Side-chain preferences of a nanobody directed at a tail assembly chaperone

The target, a tail assembly chaperone from Boydwoodruffvirinae or one domain of it, has the sequence: MAMSDQEEVRFYYRLVRELPEKERAYKEMLKNIRGLKGAEKDKASRKALPYGMEIGGMKETIKALKKKHKL

The starting nanobody (VHH) has the sequence: EVQLVESGGGLVQAGGSLRLFCAASGFTFSLYTMAWLRQAPGKRREWVATINSGGYTLYADSVKDRFTISRDNAKNTVSLQMNSLKPEDTAIYFCARAYYYGSSSDEAYYQYWGQGTQVTVSS

Co-folded model of the target and the binder:
């Protein structure tokens, strides 16, 4: 079962709309981490890693969908 | 043609264990993020676990510490080891190829789906 081209284009625009908000939230998370020390900072940084990876993946997906569908 | 085929489902007593497998073909498996989702009767699909190309994993809170997602890039398979099963885990389990590493239950975030395998946990 696979996504249609039309559904993929809608997903592209959804990602473009959502990315700035996710980046803002992640930047705020990193800002709060700067105020932590030692083990507490290490733990919070590891907790934040998936959010950074998600943003990276969103950016790569936007780029790929833009190319595939000539947007 | 991208294909995802789940197996390993069945009937198990509460507290038991089960291991699901997903065989992938038609794409370069090692480059993609894979996920397990599940759908209980009358409910929406729920994200369960994700594993990216680098082996990083994420788990839904409801299954954390009980389920383990893993991948074997040589065999083009992703697995879900399910321990300490509860009746609430009863569902059809789907393997999916995600667009990216994440935790979304929204089906739009997954490009390809398997047909699912039934897991039934009896009390």
């Amino acid at each position: 079962m696979a996504m249609s081209d039309q559904e993929e284009v809608r997903f592209y625009y959804r990602l473009v709309r959502e990315l700035p908000e996710k980046e803002r939230a992640y930047k705020e998370m990193l800002k709060n981490i700067r105020g932590l020390k030692g083990a507490e900072k290490d733990k919070a940084s590891r907790k934040a890693l998936p959010y950074g990876m998600e943003i990276g993946g969103m950016k790569e997906t936007i780029k790929a969908l833009k190319k595939k569908h000539k947007l | 043609e991208v294909q995802l085929v789940e197996s390993g489902g069945g009937l198990v007593q509460a507290g038991g264990s089960l291991r699901l497998f997903c065989a992938a073909s038609g794409f370069t498996f090692s480059l993609y993020t894979m996920a397990w989702l599940r759908q209980a009767p009358g409910k929406r699909r729920e994200w369960v676990a994700t594993i990216n190309s680098g082996g990083y994993t994420l788990y839904a809170d409801s299954v954390k510490d009980r389920f383990t997602i893993s991948r074997d890039n040589a065999k083009n398979t992703v697995s879900l080891q399910m321990n300490s099963l509860k009746p609430e885990d009863t569902a059809i389990y789907f393997c999916a190829r995600a667009y990216y590493y994440g935790s979304s239950s929204d089906e739009a975030y997954y490009q390809y789906w398997g047909q699912g395998t039934q897991v039934t946990v009896s009390s």

The site is mostly helical, with hydrophobic target residues such as Phe11, Leu15, Pro50, Met53 and Met58 lying among the charged Glu8, Arg14, Glu18 and Glu54. The binder's CDR3 covers most of it, CDR2 meets target Leu49, Pro50 and Met53, and binder Tyr112 and Trp113 reach the target's N-terminal loop. Numbering is sequential along each chain and follows no antibody scheme. All structures and binding changes are computational predictions, unconfirmed by measurement. Each candidate is built from, and compared with, the best design so far, termed the baseline.

1. Two substitutions are made in CDR3: Tyr99Pro and Tyr101Arg. Tyr99 rests against target Met3, Glu8, Phe11 and Thr61, hydrogen-bonding to Glu8 and, through its backbone, Thr61; Tyr101 covers target Pro50 and Met53. The predicted outcome is a large decline in binding, with no reliable pose. Proline lacks both the aromatic ring and a backbone NH, which may contribute, although the arginine could share responsibility.

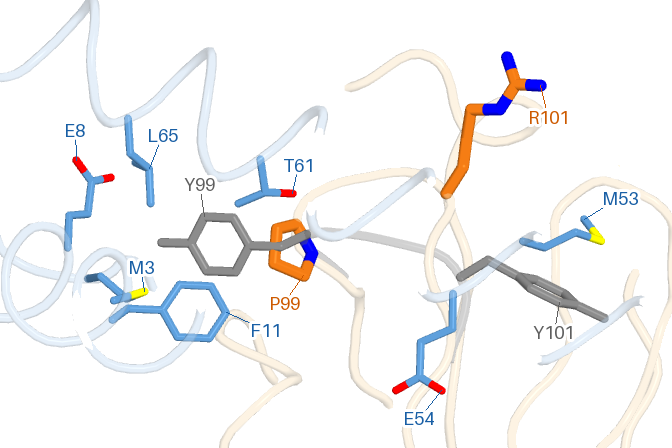
Tyr99Pro and Tyr101Arg near target Glu8, Phe11, Met53 and Thr61, with old side chains gray, new ones orange and target residues blue. Each close-up shows one of several predicted models, with close polar atoms joined by dashes; the text counts only contacts that most of the models share.

2. Tyr99Asn and Tyr101Phe replace the same tyrosines, one beside target Glu8 and Phe11, the other over Pro50 and Met53. This candidate's computed affinity decreases sharply, and its placement is uncertain. Since phenylalanine preserves the ring at 101, the short, polar asparagine is the likelier cause.

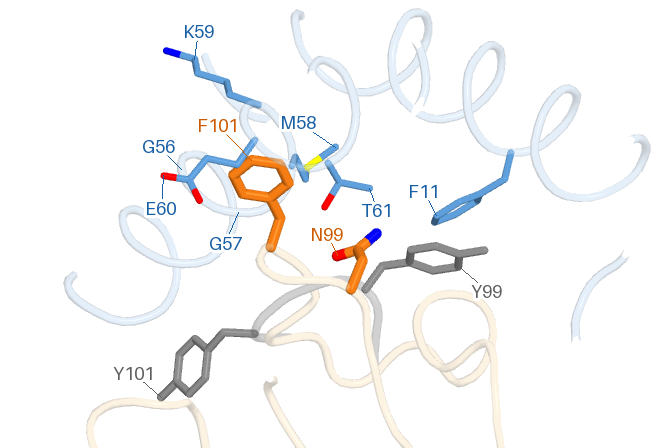
Tyr99Asn and Tyr101Phe overlaid on the baseline pose, with target Phe11, Gly57 and Thr61.

3. This candidate pairs Tyr99Ile with Tyr109Val. Both CDR3 tyrosines touch target Phe11, and Tyr109 also lies against Arg14 and hydrogen-bonds to Glu18. The prediction is greatly reduced binding. No dependable complex emerges, but aliphatic side chains presumably cannot replace the tyrosines' reach and hydrogen bonds.

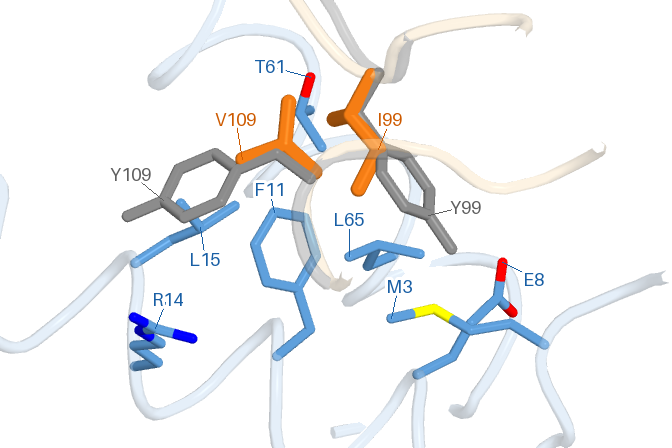
Tyr99Ile and Tyr109Val overlaid on the baseline pose, with target Glu8, Phe11 and Arg14.

4. Asn52Asp in CDR2 and Gly102Ser in CDR3 alter residues that only graze target Met53 and Glu54, respectively. Once they are introduced, the nanobody is predicted to bind more tightly, and both enter the baseline. The new residues remain just as peripheral, so the contacts do not explain the gain.

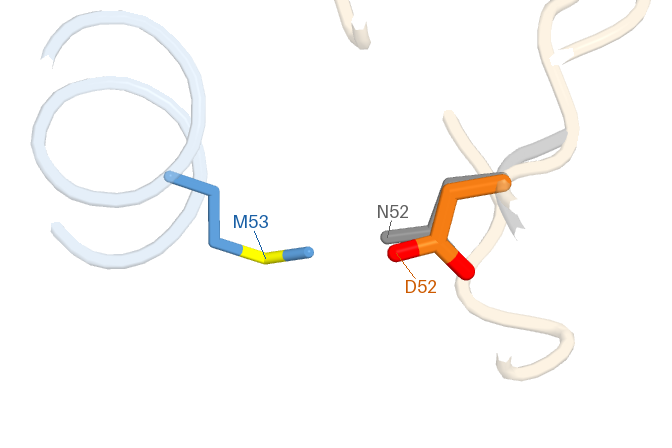
Asn52Asp beside target Met53.

5. Ser102Val and Ala108Gly replace a serine that skims target Glu54 and a CDR3 alanine that rests on target Phe11. Modelled engagement fades, and the baseline stands. Val102 still scarcely reaches Glu54, while Gly108 only brushes target Met3 and Phe11. Either the lost methyl contact or a branched residue constraining the loop could be responsible.

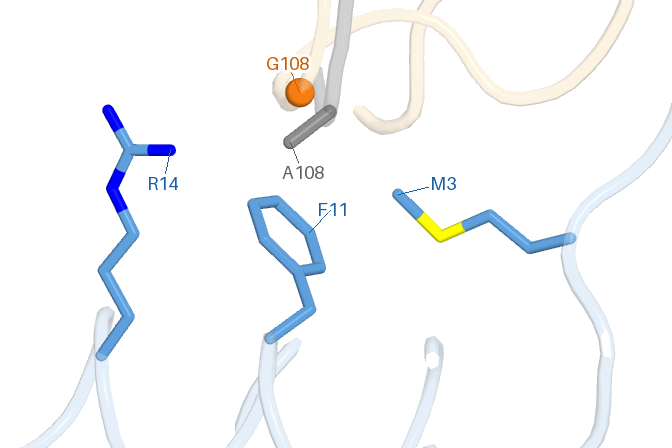
Ala108Gly with target Met3, Phe11 and Arg14.

6. Tyr101Phe removes the hydroxyl from the ring over target Pro50 and Met53, and Ser102Gly removes the side chain grazing Glu54. Relative to the baseline, predicted affinity increases, and both are carried forward. Phe101 keeps the tyrosine's partners, Gly102 has no persistent contact, and binder Asp52 now settles against Met53. A less polar ring may suit this hydrophobic patch, though neither substitution is tested alone.

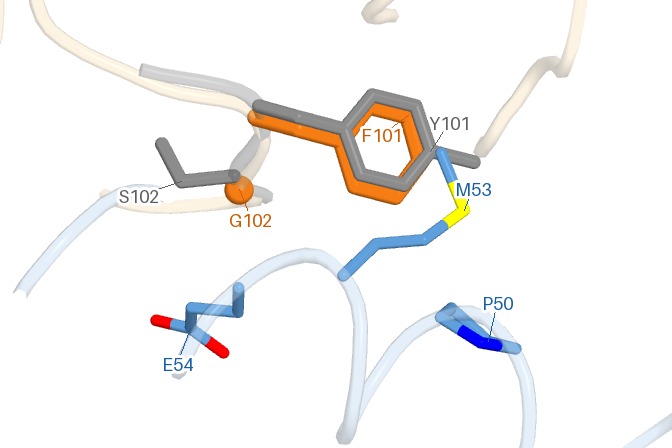
Tyr101Phe and Ser102Gly with target Pro50, Met53 and Glu54.

7. The binder receives Phe101Leu, over target Pro50 and Met53, and Tyr109Asp, where the tyrosine meets target Phe11, Arg14 and Glu18. The computed outcome is a steep decline, without a trustworthy pose. Aspartate would replace a hydrogen-bond donor to Glu18 with a like charge, and leucine may cover its patch less fully than a ring.

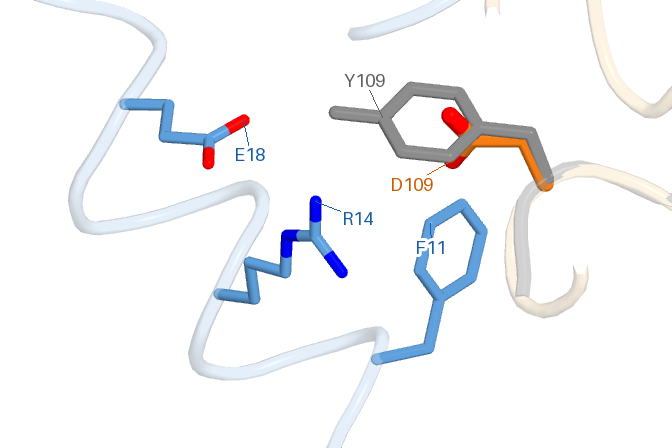
Tyr109Asp overlaid on the baseline pose, with target Phe11, Arg14 and Glu18.

8. Gly55Asp alters a CDR2 residue with no lasting target contact, and Phe101Tyr restores the hydroxyl over target Pro50 and Met53. The candidate's predicted affinity decreases greatly, and its orientation is unresolved. Earlier baselines accommodate Tyr101, so the size of the loss suggests that aspartate at 55 disturbs CDR2.

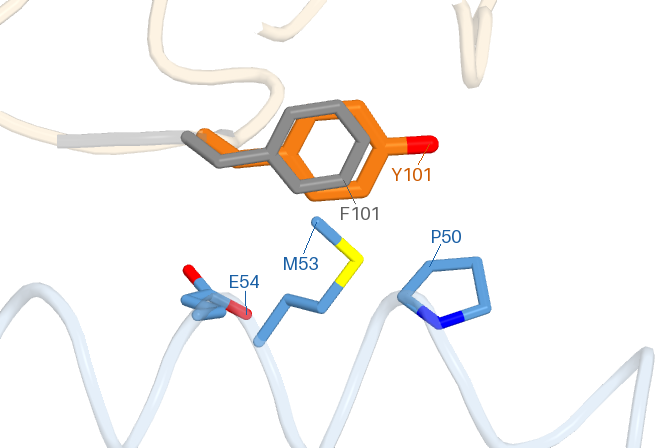
Phe101Tyr with target Pro50, Met53 and Glu54.

9. Asp52Ala and Phe101Arg change two residues lying against target Met53, with Phe101 also covering Pro50. The calculation points to much reduced binding and yields no credible pose. Shortening one side chain and making the other cationic probably strips packing from around the methionine.

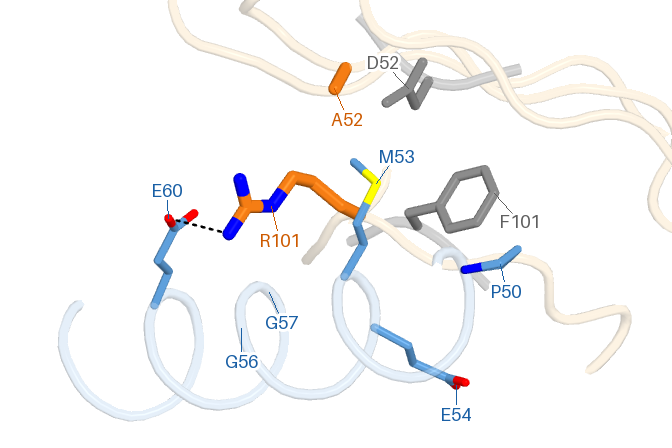
Asp52Ala and Phe101Arg with target Pro50, Met53 and Glu60.

10. Tyr100Val replaces the CDR3 ring seated among target Leu15, Glu54, Gly57 and Met58, and Phe101Arg the ring over Pro50 and Met53. With both introduced, the nanobody is expected to be a far weaker binder. Val100 touches target Phe11, Gly57, Met58 and Thr61 but misses Leu15 and Glu54, while Arg101 forms a salt bridge with target Glu60. Binder Leu58 and Ser103 gain contacts, but Tyr56, Tyr99 and Tyr109 lose their packing against target Leu49, Thr61 and Arg14, respectively, and binder Lys64 approaches the like-charged target Arg46. The new interactions apparently cannot repay the disrupted aromatic packing.

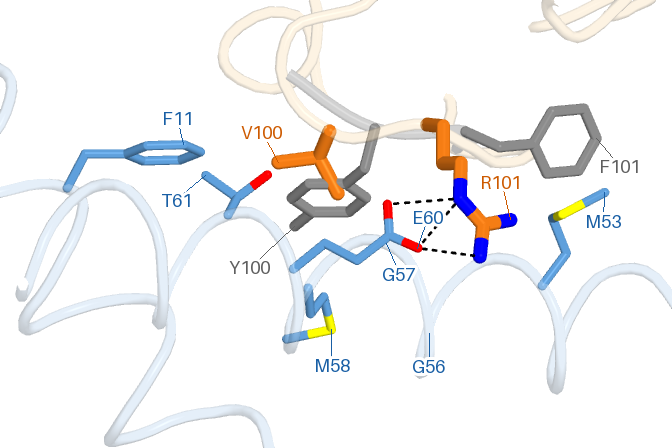
Tyr100Val and Phe101Arg with target Phe11, Met58, Glu60 and Thr61.

11. Phe101Trp enlarges the ring on target Pro50 and Met53, while Asp106Trp replaces the CDR3 salt-bridge partner of target Arg14. Predicted engagement fades markedly, leaving no well-defined complex. Lost charge pairing and the bulk of the indoles are both plausible causes.

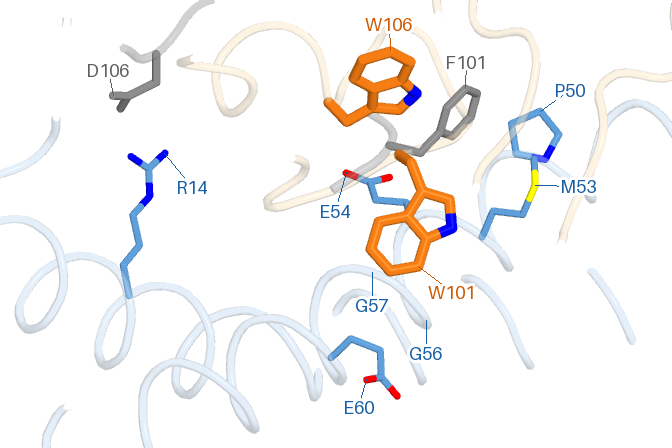
Phe101Trp and Asp106Trp with target Arg14, Pro50 and Met53.

12. Tyr56Thr in CDR2 and Phe101Tyr alter rings that share target Pro50 and Met53, with Tyr56 also reaching Leu49. Against the baseline, computed affinity decreases steeply, and the binder cannot be placed reliably. Because tyrosine at 101 is tolerated in earlier baselines, the missing ring at 56 probably matters more.

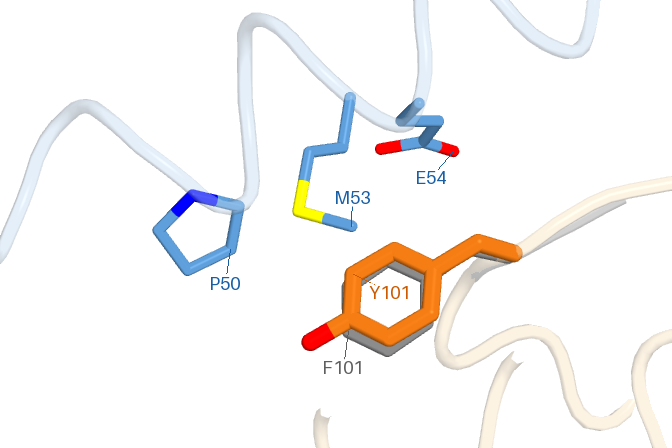
Phe101Tyr beside target Pro50, Met53 and Glu54.

13. The substitutions are Leu58Phe, at a CDR2 contact with target Pro50, and Gln111Arg, at a CDR3 hydrogen bond to target Glu8. The predicted result is a large decline in binding. Phe58 still meets Pro50, and Arg111 forms a salt bridge with Glu8 but lies near target Lys68. That repulsion may offset the bridge, or the larger residue at 58 may fit less well.

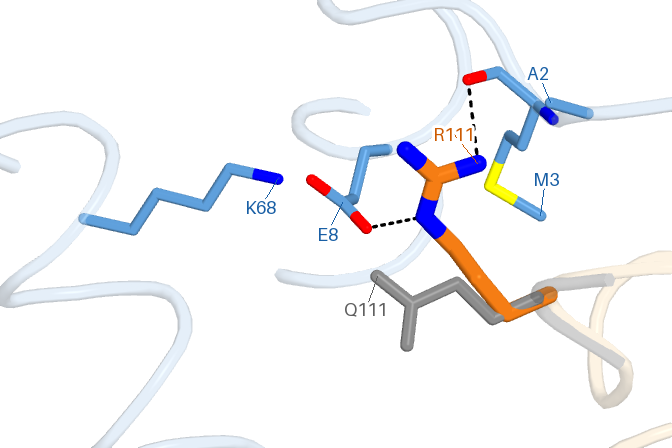
Gln111Arg with target Ala2, Met3, Glu8 and Lys68.

14. Tyr100Phe removes the hydroxyl from the ring among target Leu15, Glu54, Gly57 and Met58, and Ala108Gly removes the methyl on target Phe11. This candidate's predicted affinity increases, and it becomes the baseline. Phe100 keeps the tyrosine's contacts and adds target Phe11 and Thr61, whereas Gly108 only skims Met3 and Phe11. Fuller packing at 100 is the likelier explanation, since Gly108 also occurs in the lower-ranked candidate 5, but the effects are not separated.

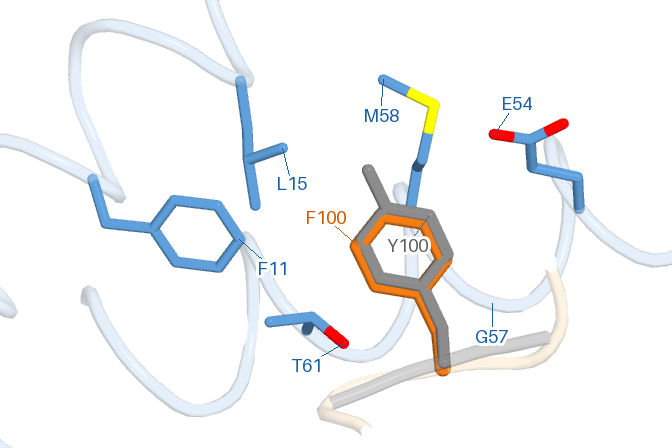
Tyr100Phe among target Phe11, Leu15, Met58 and Thr61.

15. Phe100Glu and Tyr109Ile replace the ring between target Phe11, Leu15 and Met58 and the ring beside target Arg14 and Glu18. The prediction is severely reduced binding, with no convincing pose. A carboxylate probably suits the largely hydrophobic pocket poorly, especially near target Glu54, and isoleucine cannot supply the hydrogen bond to Glu18.

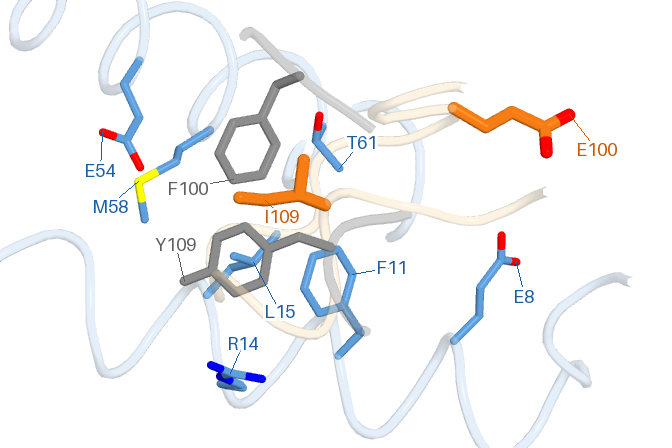
Phe100Glu and Tyr109Ile overlaid on the baseline pose, with target Phe11, Arg14 and Met58.

16. Phe100Val and Tyr109Asn exchange the same rings, both in contact with target Phe11. Once they are in place, the modelled nanobody becomes a much weaker binder, of uncertain position. Neither adds charge, which suggests that losing size and aromatic surface is itself costly.

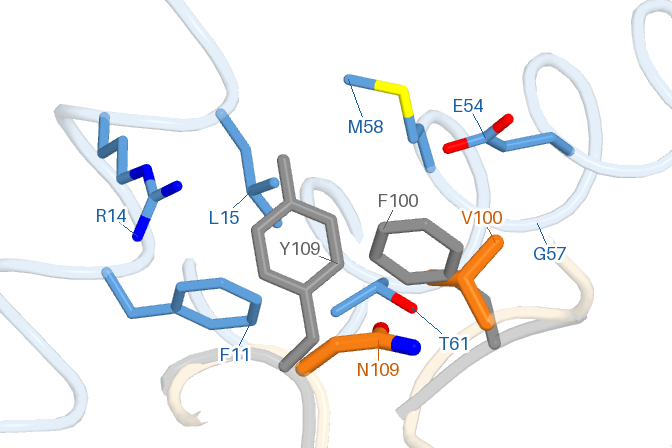
Phe100Val and Tyr109Asn overlaid on the baseline pose, with target Phe11, Arg14 and Leu15.

17. Phe100Tyr returns a hydroxyl to the ring among target Phe11, Leu15 and Met58, and Asp106Ser removes the charge paired with target Arg14. Engagement is predicted to fade sharply, and no secure pose results. As earlier baselines carry Tyr100, the lost salt bridge is the stronger suspect, consistent with candidate 11.

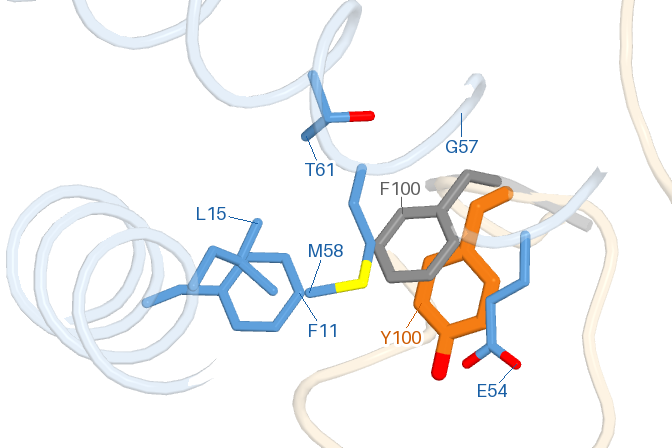
Phe100Tyr overlaid on the baseline pose, with target Phe11, Leu15 and Met58.

18. Phe100Tyr, in that same pocket, is combined with Gly102Met, where glycine lightly touches target Glu54. With the baseline as reference, computed affinity decreases. Met102 now lies against Glu54, but Tyr100 gives up target Phe11 and Thr61. This mirrors candidate 14 and supports a preference for phenylalanine, although methionine may carry its own cost.

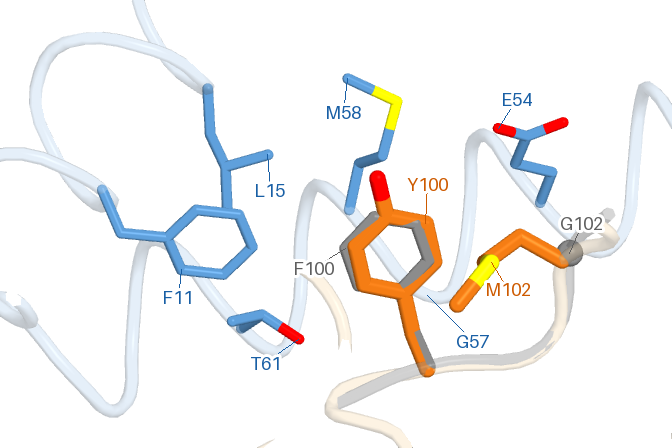
Phe100Tyr and Gly102Met with target Phe11, Glu54 and Thr61.

19. Gly102Ile and Gly108Arg add side chains where one glycine grazes target Glu54 and the other target Met3 and Phe11. The expected outcome is a large decline in binding, and the baseline is retained. Without a reliable structure the reason is uncertain, but bulk may distort CDR3, and Arg108 could be repelled by target Arg14.

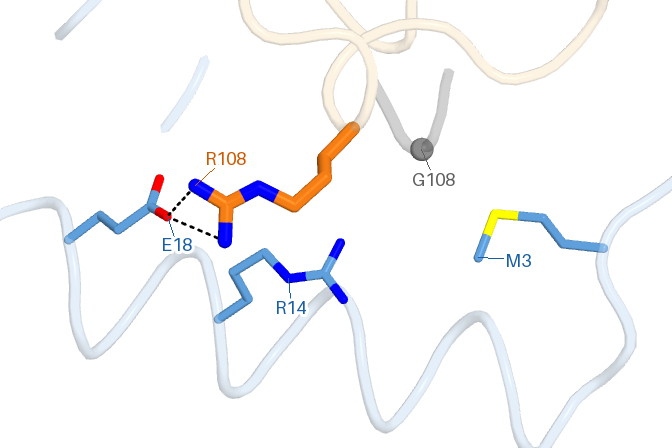
Gly108Arg with target Met3, Arg14 and Glu18.

The best design overall is candidate 14, which differs from the start by Asn52Asp, Tyr100Phe, Tyr101Phe and Ala108Gly. It ranks far above the start in predicted binding, and its interface is modelled with moderate confidence. Its sequence is: EVQLVESGGGLVQAGGSLRLFCAASGFTFSLYTMAWLRQAPGKRREWVATIDSGGYTLYADSVKDRFTISRDNAKNTVSLQMNSLKPEDTAIYFCARAYFFGSSSDEGYYQYWGQGTQVTVSS

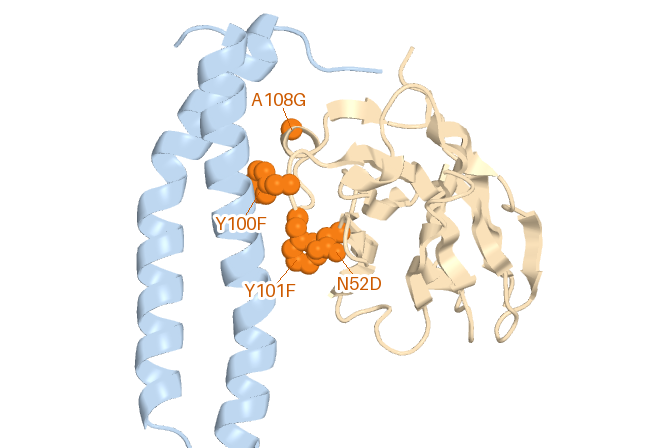
The final complex, with the target pale blue, the binder pale orange and the side chains that differ from the start as orange spheres.

Against this target, the predictions favor an aromatic CDR3 spread across the helices. Phenylalanine is preferred at binder position 100, among target Phe11, Leu15 and Met58, and at 101, over target Pro50 and Met53. Tyrosine is favored at 99 and 109, where the ring meets Phe11 and can also hydrogen-bond to target Glu8 or Glu18. Around this core, the favored binder keeps Asp106 opposite target Arg14, a neutral Gln111 at Glu8, and Asp52, Tyr56 and Leu58 over the patch formed by target Leu49, Pro50 and Met53. Binder Tyr112 and Trp113 hold the target's N-terminus but are never varied.

The predictions disfavor non-aromatic replacements for the interface rings, arginine at 101, loss of the acid at 106, and larger side chains at the glycine positions 55, 102 and 108. Neither modelled new salt bridge, to target Glu60 or Glu8, accompanies an improvement. Because every candidate carries paired substitutions, these single-position preferences remain inferences, but together they favor preserving close aromatic packing and keeping ring hydroxyls where the target offers a partner.